Mutating a minibinder against the GemA protein

The target is the GemA protein from Spirochaetales.

Target sequence: MKNQRQKFIRLIHVAKKNIGLSDEDYRVVLEGAVGKNSCSEMNIAELEKVCKTLKRLSFRPNRLTVSDIEVGSANWEQINYIKGLWCKVARVKTDRALNSFIYRITSVRHLRFLTVGSAQKVIVALKKMEGSL

Starting binder sequence: SMSEYEMQLILLEQALKKGGVSDDEIYKFYDASSEALKRAAALAEQDADKALAFYREFMKKLNQ

The predicted pose of the binder on its target:
């Protein structure tokens, strides 16, 4: 039978393309999932874990950008909620302005790197701003 | 059913193996650059020899 490693690695790269991961984000996902930065260094169990991680990411129901992929565990519901709150309260509604706001609160430089905890801090701050409208 | 890109990757794997490229080197190439991988896969659908030539030139530069 043909090498199962070959099949997993192929599927990983199909998922990478379908999700639209940059090479940088791809390596962040690999490091987060199994602590490695190349599929060539992984055993079958590690490859399967990466496949499961990417498959879960590929089932997201909206057109979230690659920056919404969790290495720090914030889920897409939190990310979407943050984006929605930002649209309600911000004068400048660009992603760049949002990331600057996030940095001031959490010292996280990009929306995509929020953890569940740091995403919650951003949500609390945005809800305070919404309540002041 | 199999996506066009998945089929292109299968064709690329076949072209590289025919050219004597080991599985480990193929996997290293896959991880090196998404742009290079997509281009090589599209070339493999057109012409296996062109895909192999592109791979060899890319890996030569990567290993410098």
């Amino acid at each position: 039978m043909k090498n199962q490693r070959q099949k997993f690695i192929r599927l990983i790269h199909v998922a990478k393309k379908n999700i639209g991961l940059s090479d940088e984000d791809y390596r962040v996902v690999l490091e987060g999932a199994v602590g490695k930065n190349s599929c060539s260094e992984m055993n079958i169990a590690e490859l399967e874990k990466v496949c499961k991680t990417l498959k879960r990411l590929s089932f997201r129901p909206n057109r979230l950008t690659v920056s919404d992929i969790e290495v720090g565990s914030a889920n897409w519901e939190q990310i979407n909620y943050i984006k929605g709150l930002w649209c309600k309260v911000a004068r400048v509604k660009t992603d760049r302005a949002l990331n600057s706001f996030i940095y001031r609160i959490t010292s996280v430089r990009h929306l995509r790197f929020l953890t569940v905890g740091s995403a919650q801090k951003v949500i609390v701050a945005l809800k305070k701003m919404e309540g002041s409208l | 059913s199999m996506s066009e890109y998945e089929m292109q990757l299968i064709l690329l794997e076949q072209a590289l193996k025919k050219g004597g490229v080991s599985d480990d080197e193929i996997y290293k190439f896959y991880d090196a650059s998404s742009e290079a991988l997509k281009r090589a896969a599209a070339l493999a659908e057109q012409d296996a020899d062109k895909a192999l030539a592109f791979y060899r030139e890319f890996m030569k530069k990567l290993n410098q």

All structures here are predicted, and every verdict on binding is computed from them rather than measured.

The starting design is our reference, the best design so far. The first mutation is K38D in binder helix 3, where the lysine lies against target K17. The modelled interaction gets much stronger. D38 keeps that contact and adds a salt bridge, and the pose shifts. Replacing repulsion between two lysines with attraction probably explains the gain. This mutant becomes the reference.

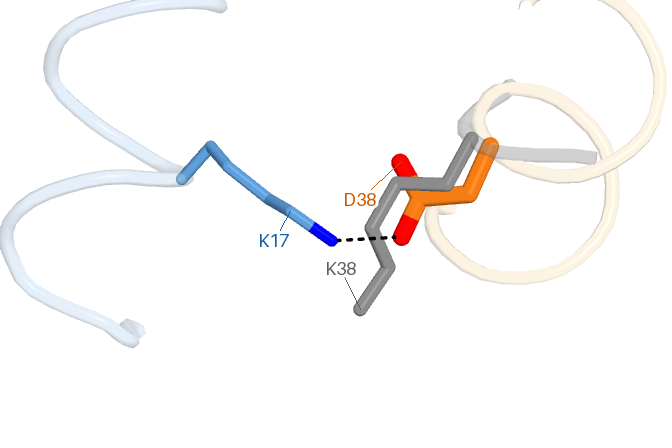
Binder mutation K38D beside target K17, with the old side chain gray, the new one orange and target residues blue. Only one of the repeated predictions is pictured each time, with dashes for its possible hydrogen bonds; the discussion ignores those that don't recur across predictions.

K28H and Y30H both fall in binder helix 2. K28 only grazes target S40, while Y30 rests on target I9 and H13 and has a backbone hydrogen bond to H13. The pair is predicted to bind worse and is dropped. The pose shifts, but the histidines keep the same partners, so the contacts do not explain the loss.

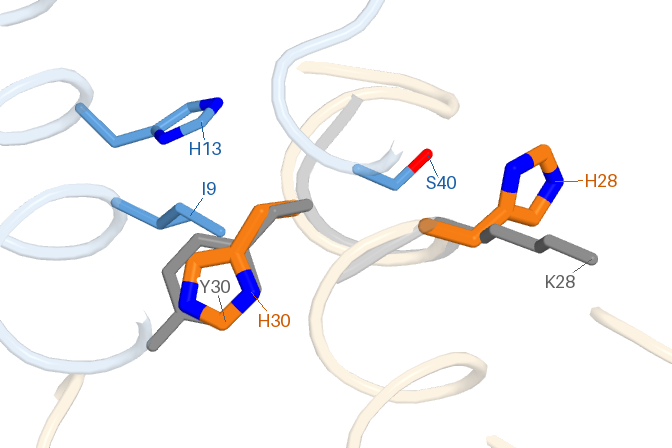
Y30H and K28H with target I9, H13 and S40, the old binder laid onto the new pose.

Next come E4Y and S34G. Binder E4, in helix 1, has no lasting contact with the target, and S34, in helix 3, hydrogen-bonds to target D23 through both backbone and side chain. The mutant outperforms the reference in silico, and both mutations are carried forward. Y4 finds no steady partner, G34 keeps only the backbone bond, and binder Y30 loses contact with target I9. These changes offer no clear reason for the gain, and neither mutation can be credited alone.

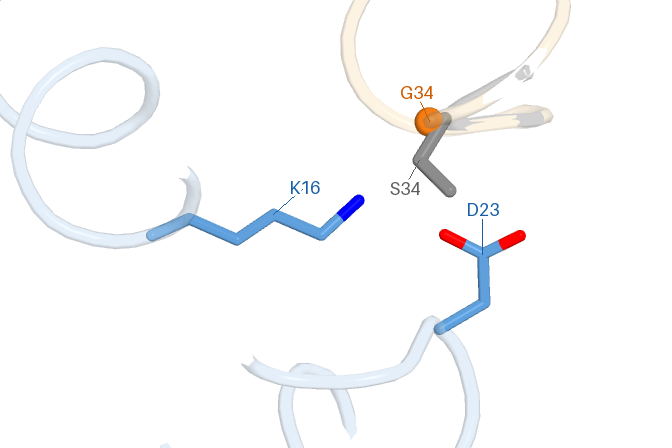
S34G with target K16 and D23.

D31Y replaces a helix 2 aspartate that hydrogen-bonds to target H13, Y26, S38 and the backbone of C39. It also leans on target Y26 and bonds to R27 through its own backbone. Predicted binding is far worse, so D31 stays. The mutant cannot be placed reliably on the target. A bulky, neutral ring probably cannot stand in for a small carboxylate surrounded by hydrogen-bond donors.

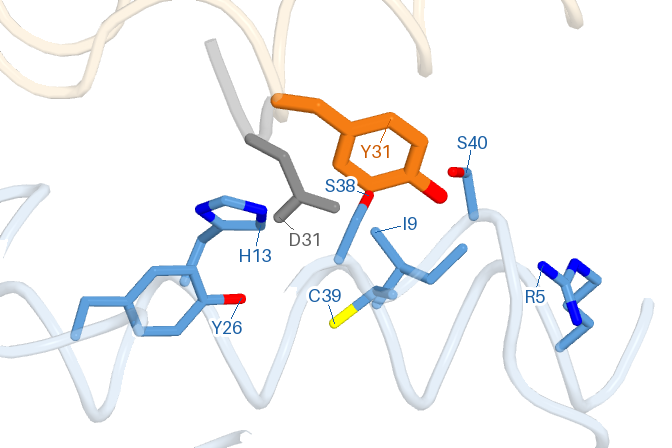
D31Y with target H13, Y26, S38, C39 and nearby residues.

In helix 3, G34S restores serine where glycine has a backbone bond to target D23, and D38E lengthens the acid paired with target K17. Together they are predicted to impair binding, and neither is kept. S34 regains its side-chain bond to D23, while E38 touches K17 without a salt bridge. The lost bridge is a plausible cause, though the serine may contribute.

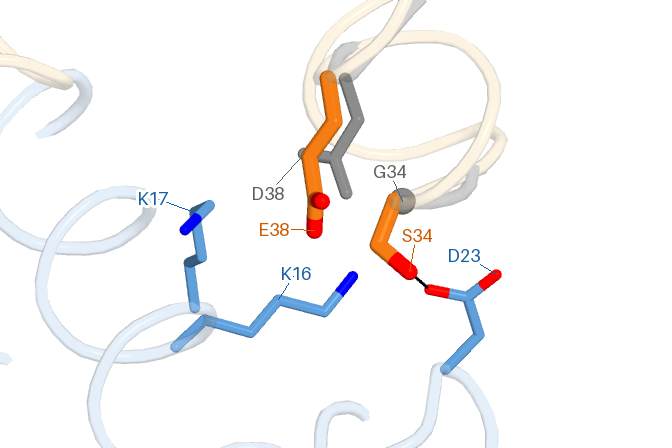
G34S and D38E with target K16, K17 and D23.

Y5E changes a helix 1 tyrosine lying across target V14 and K17, and S33D changes a loop serine that brushes target D23. The modelled interaction gets weaker, and the reference stands. E5 keeps the same neighbours, but D33 puts a negative charge close to target D23. That repulsion or the missing ring could be responsible. Elsewhere, binder E6 trades its contact with target V14 for a salt bridge to R10, and binder E13 lets go of target Q6. The binder's own D23 now bonds to Q6, and its Y30 returns to target I9.

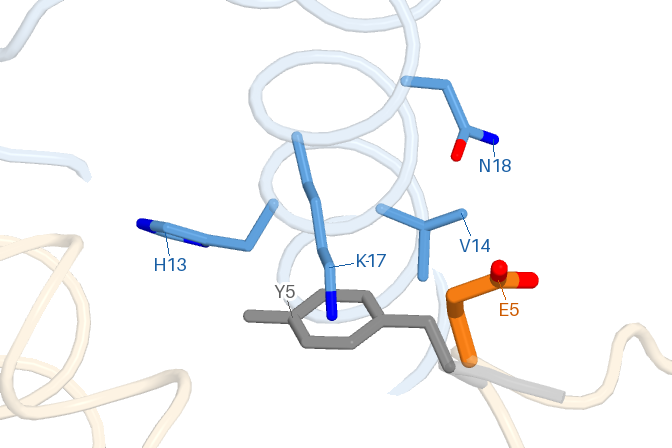
Y5E with target H13, V14, K17 and N18.

Y27W enlarges a helix 2 ring that sits against target Q6, I9 and S40. Predicted binding is about the same, so the tyrosine remains. W27 keeps Q6 and I9 and exchanges S40 for target R5, apparently an even trade.

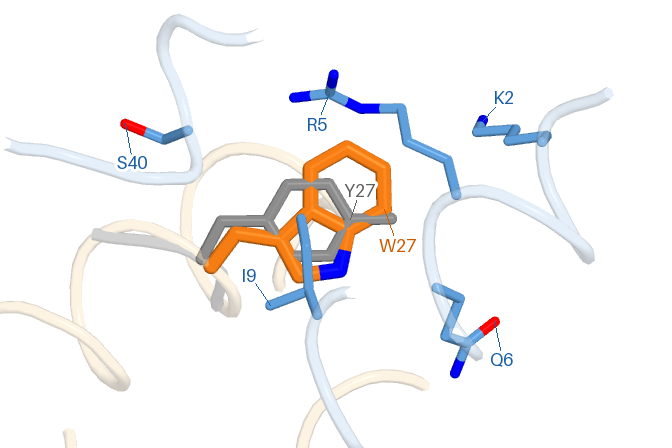
Y27W with target K2, R5, Q6, I9 and S40.

Y27F removes the hydroxyl from the same tyrosine, beside target Q6, I9 and S40. This mutant roughly matches the reference in silico and is not adopted. F27 touches the same residues, which suggests that the hydroxyl adds little.

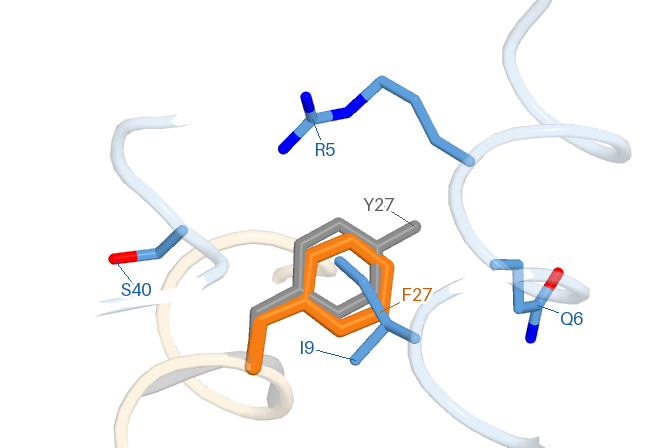
Y27F with target R5, Q6, I9 and S40.

E6A shortens a helix 1 glutamate lying along target R10 and V14. It comes with D31Y, at the aspartate bonded to target H13, Y26, R27, S38 and C39. The mutant is predicted to bind far worse and is discarded. No dependable pose emerges. Because D31Y does this alone, we learn little about E6A.

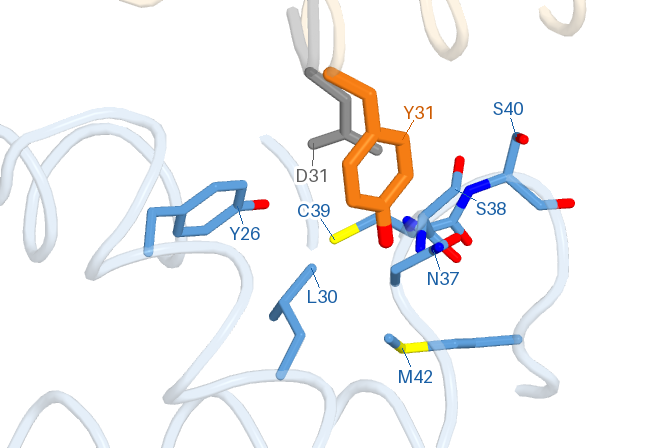
D31Y laid onto the earlier design's pose, with target Y26, S38, C39 and their neighbours.

E6F puts an aromatic ring in place of that glutamate, next to target R10 and V14. It underperforms in silico, so E6 is retained. F6 still touches both residues, while binder E13 loses its packing against target Q6. An acid probably suits the neighbourhood of the positive R10 better than a nonpolar ring does.

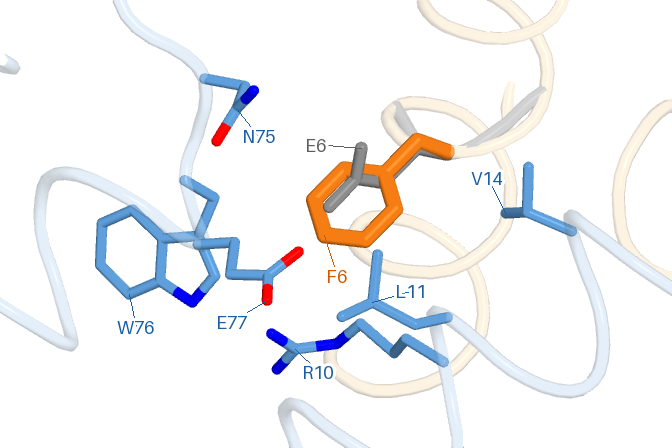
E6F with target R10, L11, V14 and W76 among the residues drawn, the old binder laid onto the new pose.

L37P alters the helix 3 leucine that rests against target H13. The modelled interaction becomes much weaker, and the mutation is rejected. The binder's placement is now uncertain. Proline lacks the backbone NH that a helix uses, so it may distort helix 3 as well as remove the leucine's packing.

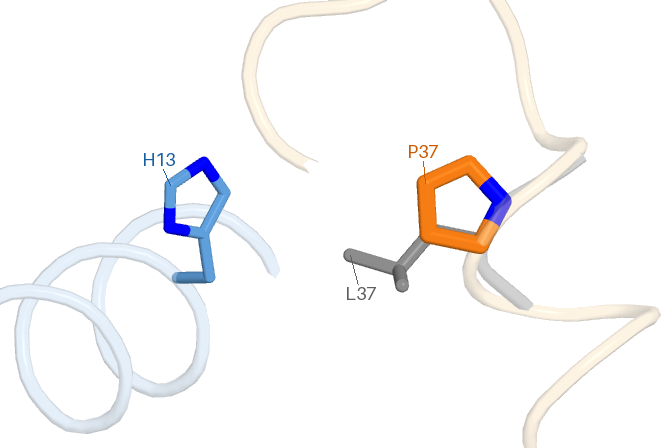
L37P laid onto the earlier design's pose, with target H13.

D31L offers a nonpolar side chain of similar shape to the aspartate that bonds to target H13, Y26, S38 and C39. It is predicted to impair binding severely, leaving the reference unchanged. There is no trustworthy pose to inspect. Since leucine is much smaller than tyrosine, loss of the carboxylate looks a better explanation than bulk alone.

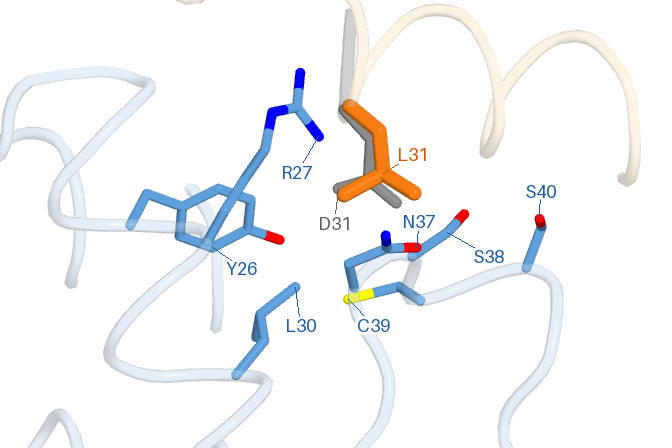
D31L laid onto the earlier design's pose, with target Y26, R27, S38, C39 and nearby residues.

K17V acts on the binder's own K17, a helix 1 lysine that hydrogen-bonds to target Q6. The modelled interaction is about as strong as before, and the lysine stays. V17 makes no persistent contact, so the bond seems dispensable, perhaps because water readily replaces it.

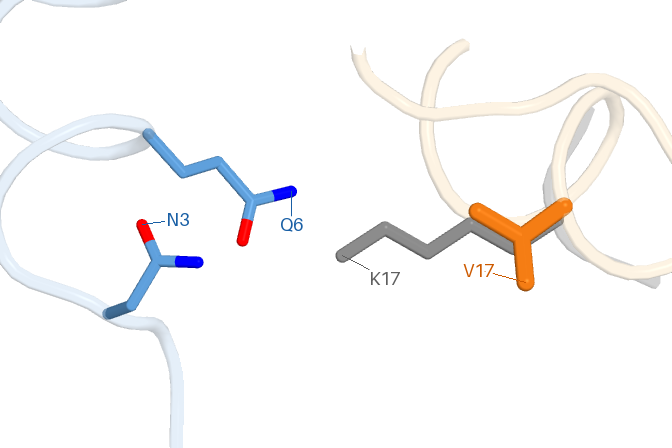
K17V with target N3 and Q6.

E6D shortens the acid beside target R10 and V14, while D38F replaces the acid bridged to target K17. This mutant is predicted to bind worse and is set aside. D6 forms a salt bridge with R10 but gives up the glutamate's packing, F38 touches K17 with no bridge, and binder Y5 reaches target N18. Either loss could outweigh the new contacts.

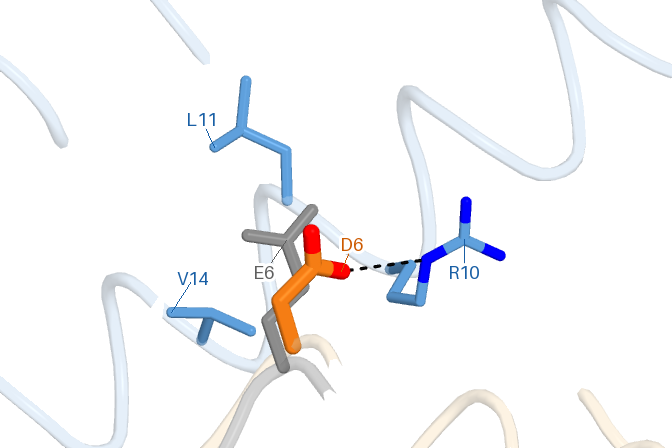
E6D with target R10, L11 and V14.

L9A trims a helix 1 leucine set against target R10, and A32E adds an acid in helix 2 where alanine just skims target D23 and R27. The pair underperforms by a wide margin in silico and is not kept. Without a reliable pose, the cause is open: it could be lost packing on R10, repulsion from target D23, or both.

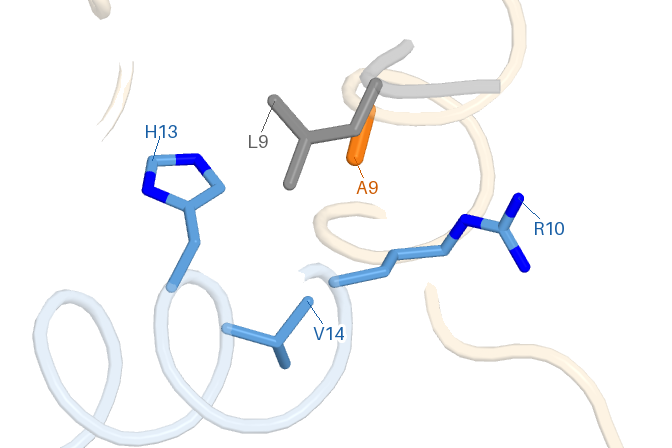
L9A with target R10, H13 and V14.

D31I puts a branched hydrocarbon where the aspartate bonds to target H13, Y26, S38 and C39. Predicted binding falls sharply, and D31 is retained. As with tyrosine and leucine, no convincing placement results, most likely because isoleucine cannot accept the aspartate's hydrogen bonds.

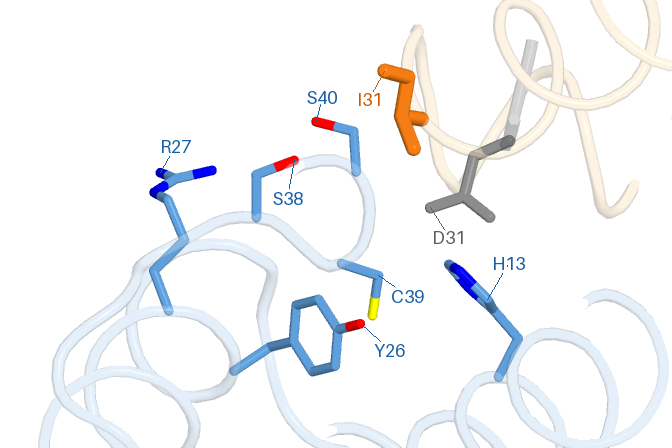
D31I with target H13, Y26, R27, S38, C39 and S40.

Y5E and E6A change adjacent helix 1 residues, the first touching target V14 and K17 and the second target R10 and V14. The modelled interaction weakens, so both are dropped. E5 keeps the tyrosine's partners, but A6 hardly reaches R10 or V14. Binder Y30 gains packing on target I9, and binder D31 on target S38. Thinner coverage of V14 may be the cost, though neither mutation is tested alone.

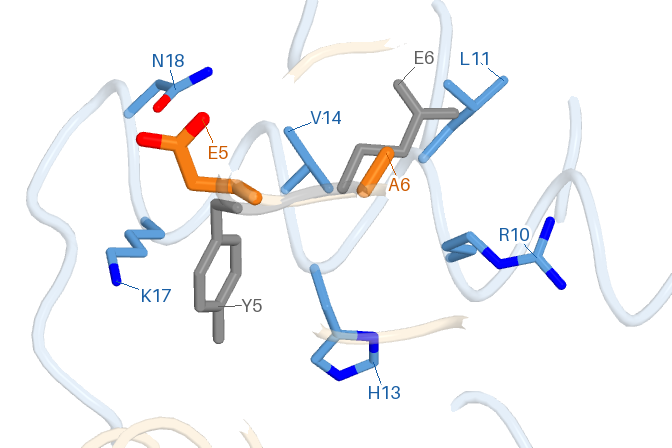
Y5E and E6A with target R10, V14, K17 and surrounding residues.

Y27D and A32T both lie in helix 2, where Y27 contacts target Q6, I9 and S40 and A32 lightly touches target D23 and R27. The mutant is predicted to bind better and becomes the reference. D27 forms a salt bridge with target R5 and still touches I9, while T32 only grazes R27. Binder E6 gains a salt bridge to target R10, binder Y30 settles against target I9 and R10, and binder E13 loses its hydrogen bond to target Q6. Better charge pairing is a likely reason, but the share due to each mutation is unknown.

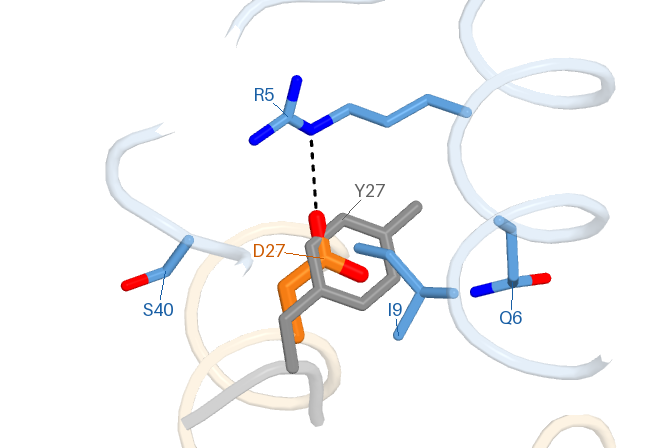
Y27D with target R5, Q6, I9 and S40.

This mutant is the best design overall. It carries E4Y, Y27D, A32T, S34G and K38D, has a confidently modelled interface, and is predicted to bind far better than the starting design.

Final binder sequence: SMSYYEMQLILLEQALKKGGVSDDEIDKFYDTSGEALDRAAALAEQDADKALAFYREFMKKLNQ

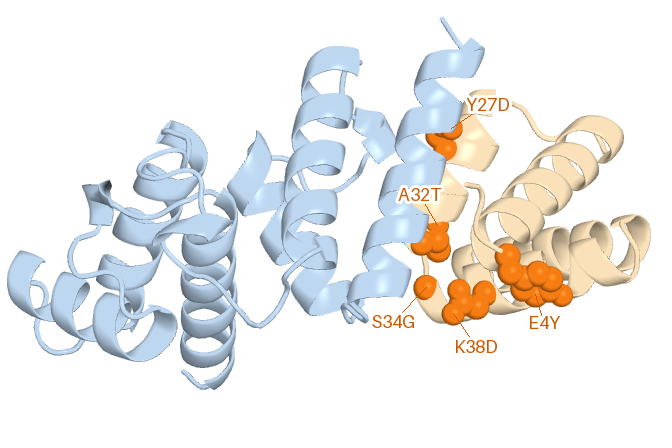
The whole final complex, with the target pale blue, the binder pale orange and the side chains that differ from the start as orange spheres.

The predictions favor a binder that meets this target's basic residues with acids: binder D38 for target K17, binder D27 for target R5, and binder E6 and E13 for target R10. Only the gain from D38 is isolated by a single mutation. They also strongly favor aspartate at binder position 31, bonded to target H13, Y26, S38 and C39.

Around these acids, the favored designs keep large side chains for packing: binder Y5 on target V14 and K17, binder L9 and I10 on target R10, and binder Y30 and L37 on target H13. Binder I10 and E13 are never varied, and the evidence for Y5, L9, Y30 and G34 comes from paired mutations. Binder position 17 tolerates valine, and the choice of ring at 27 matters little. On the binder, the predictions argue against hydrophobic or aromatic residues at 31, proline at 37, lysine at 38, phenylalanine at 6 and, more tentatively, acids at 32 or 33 near target D23.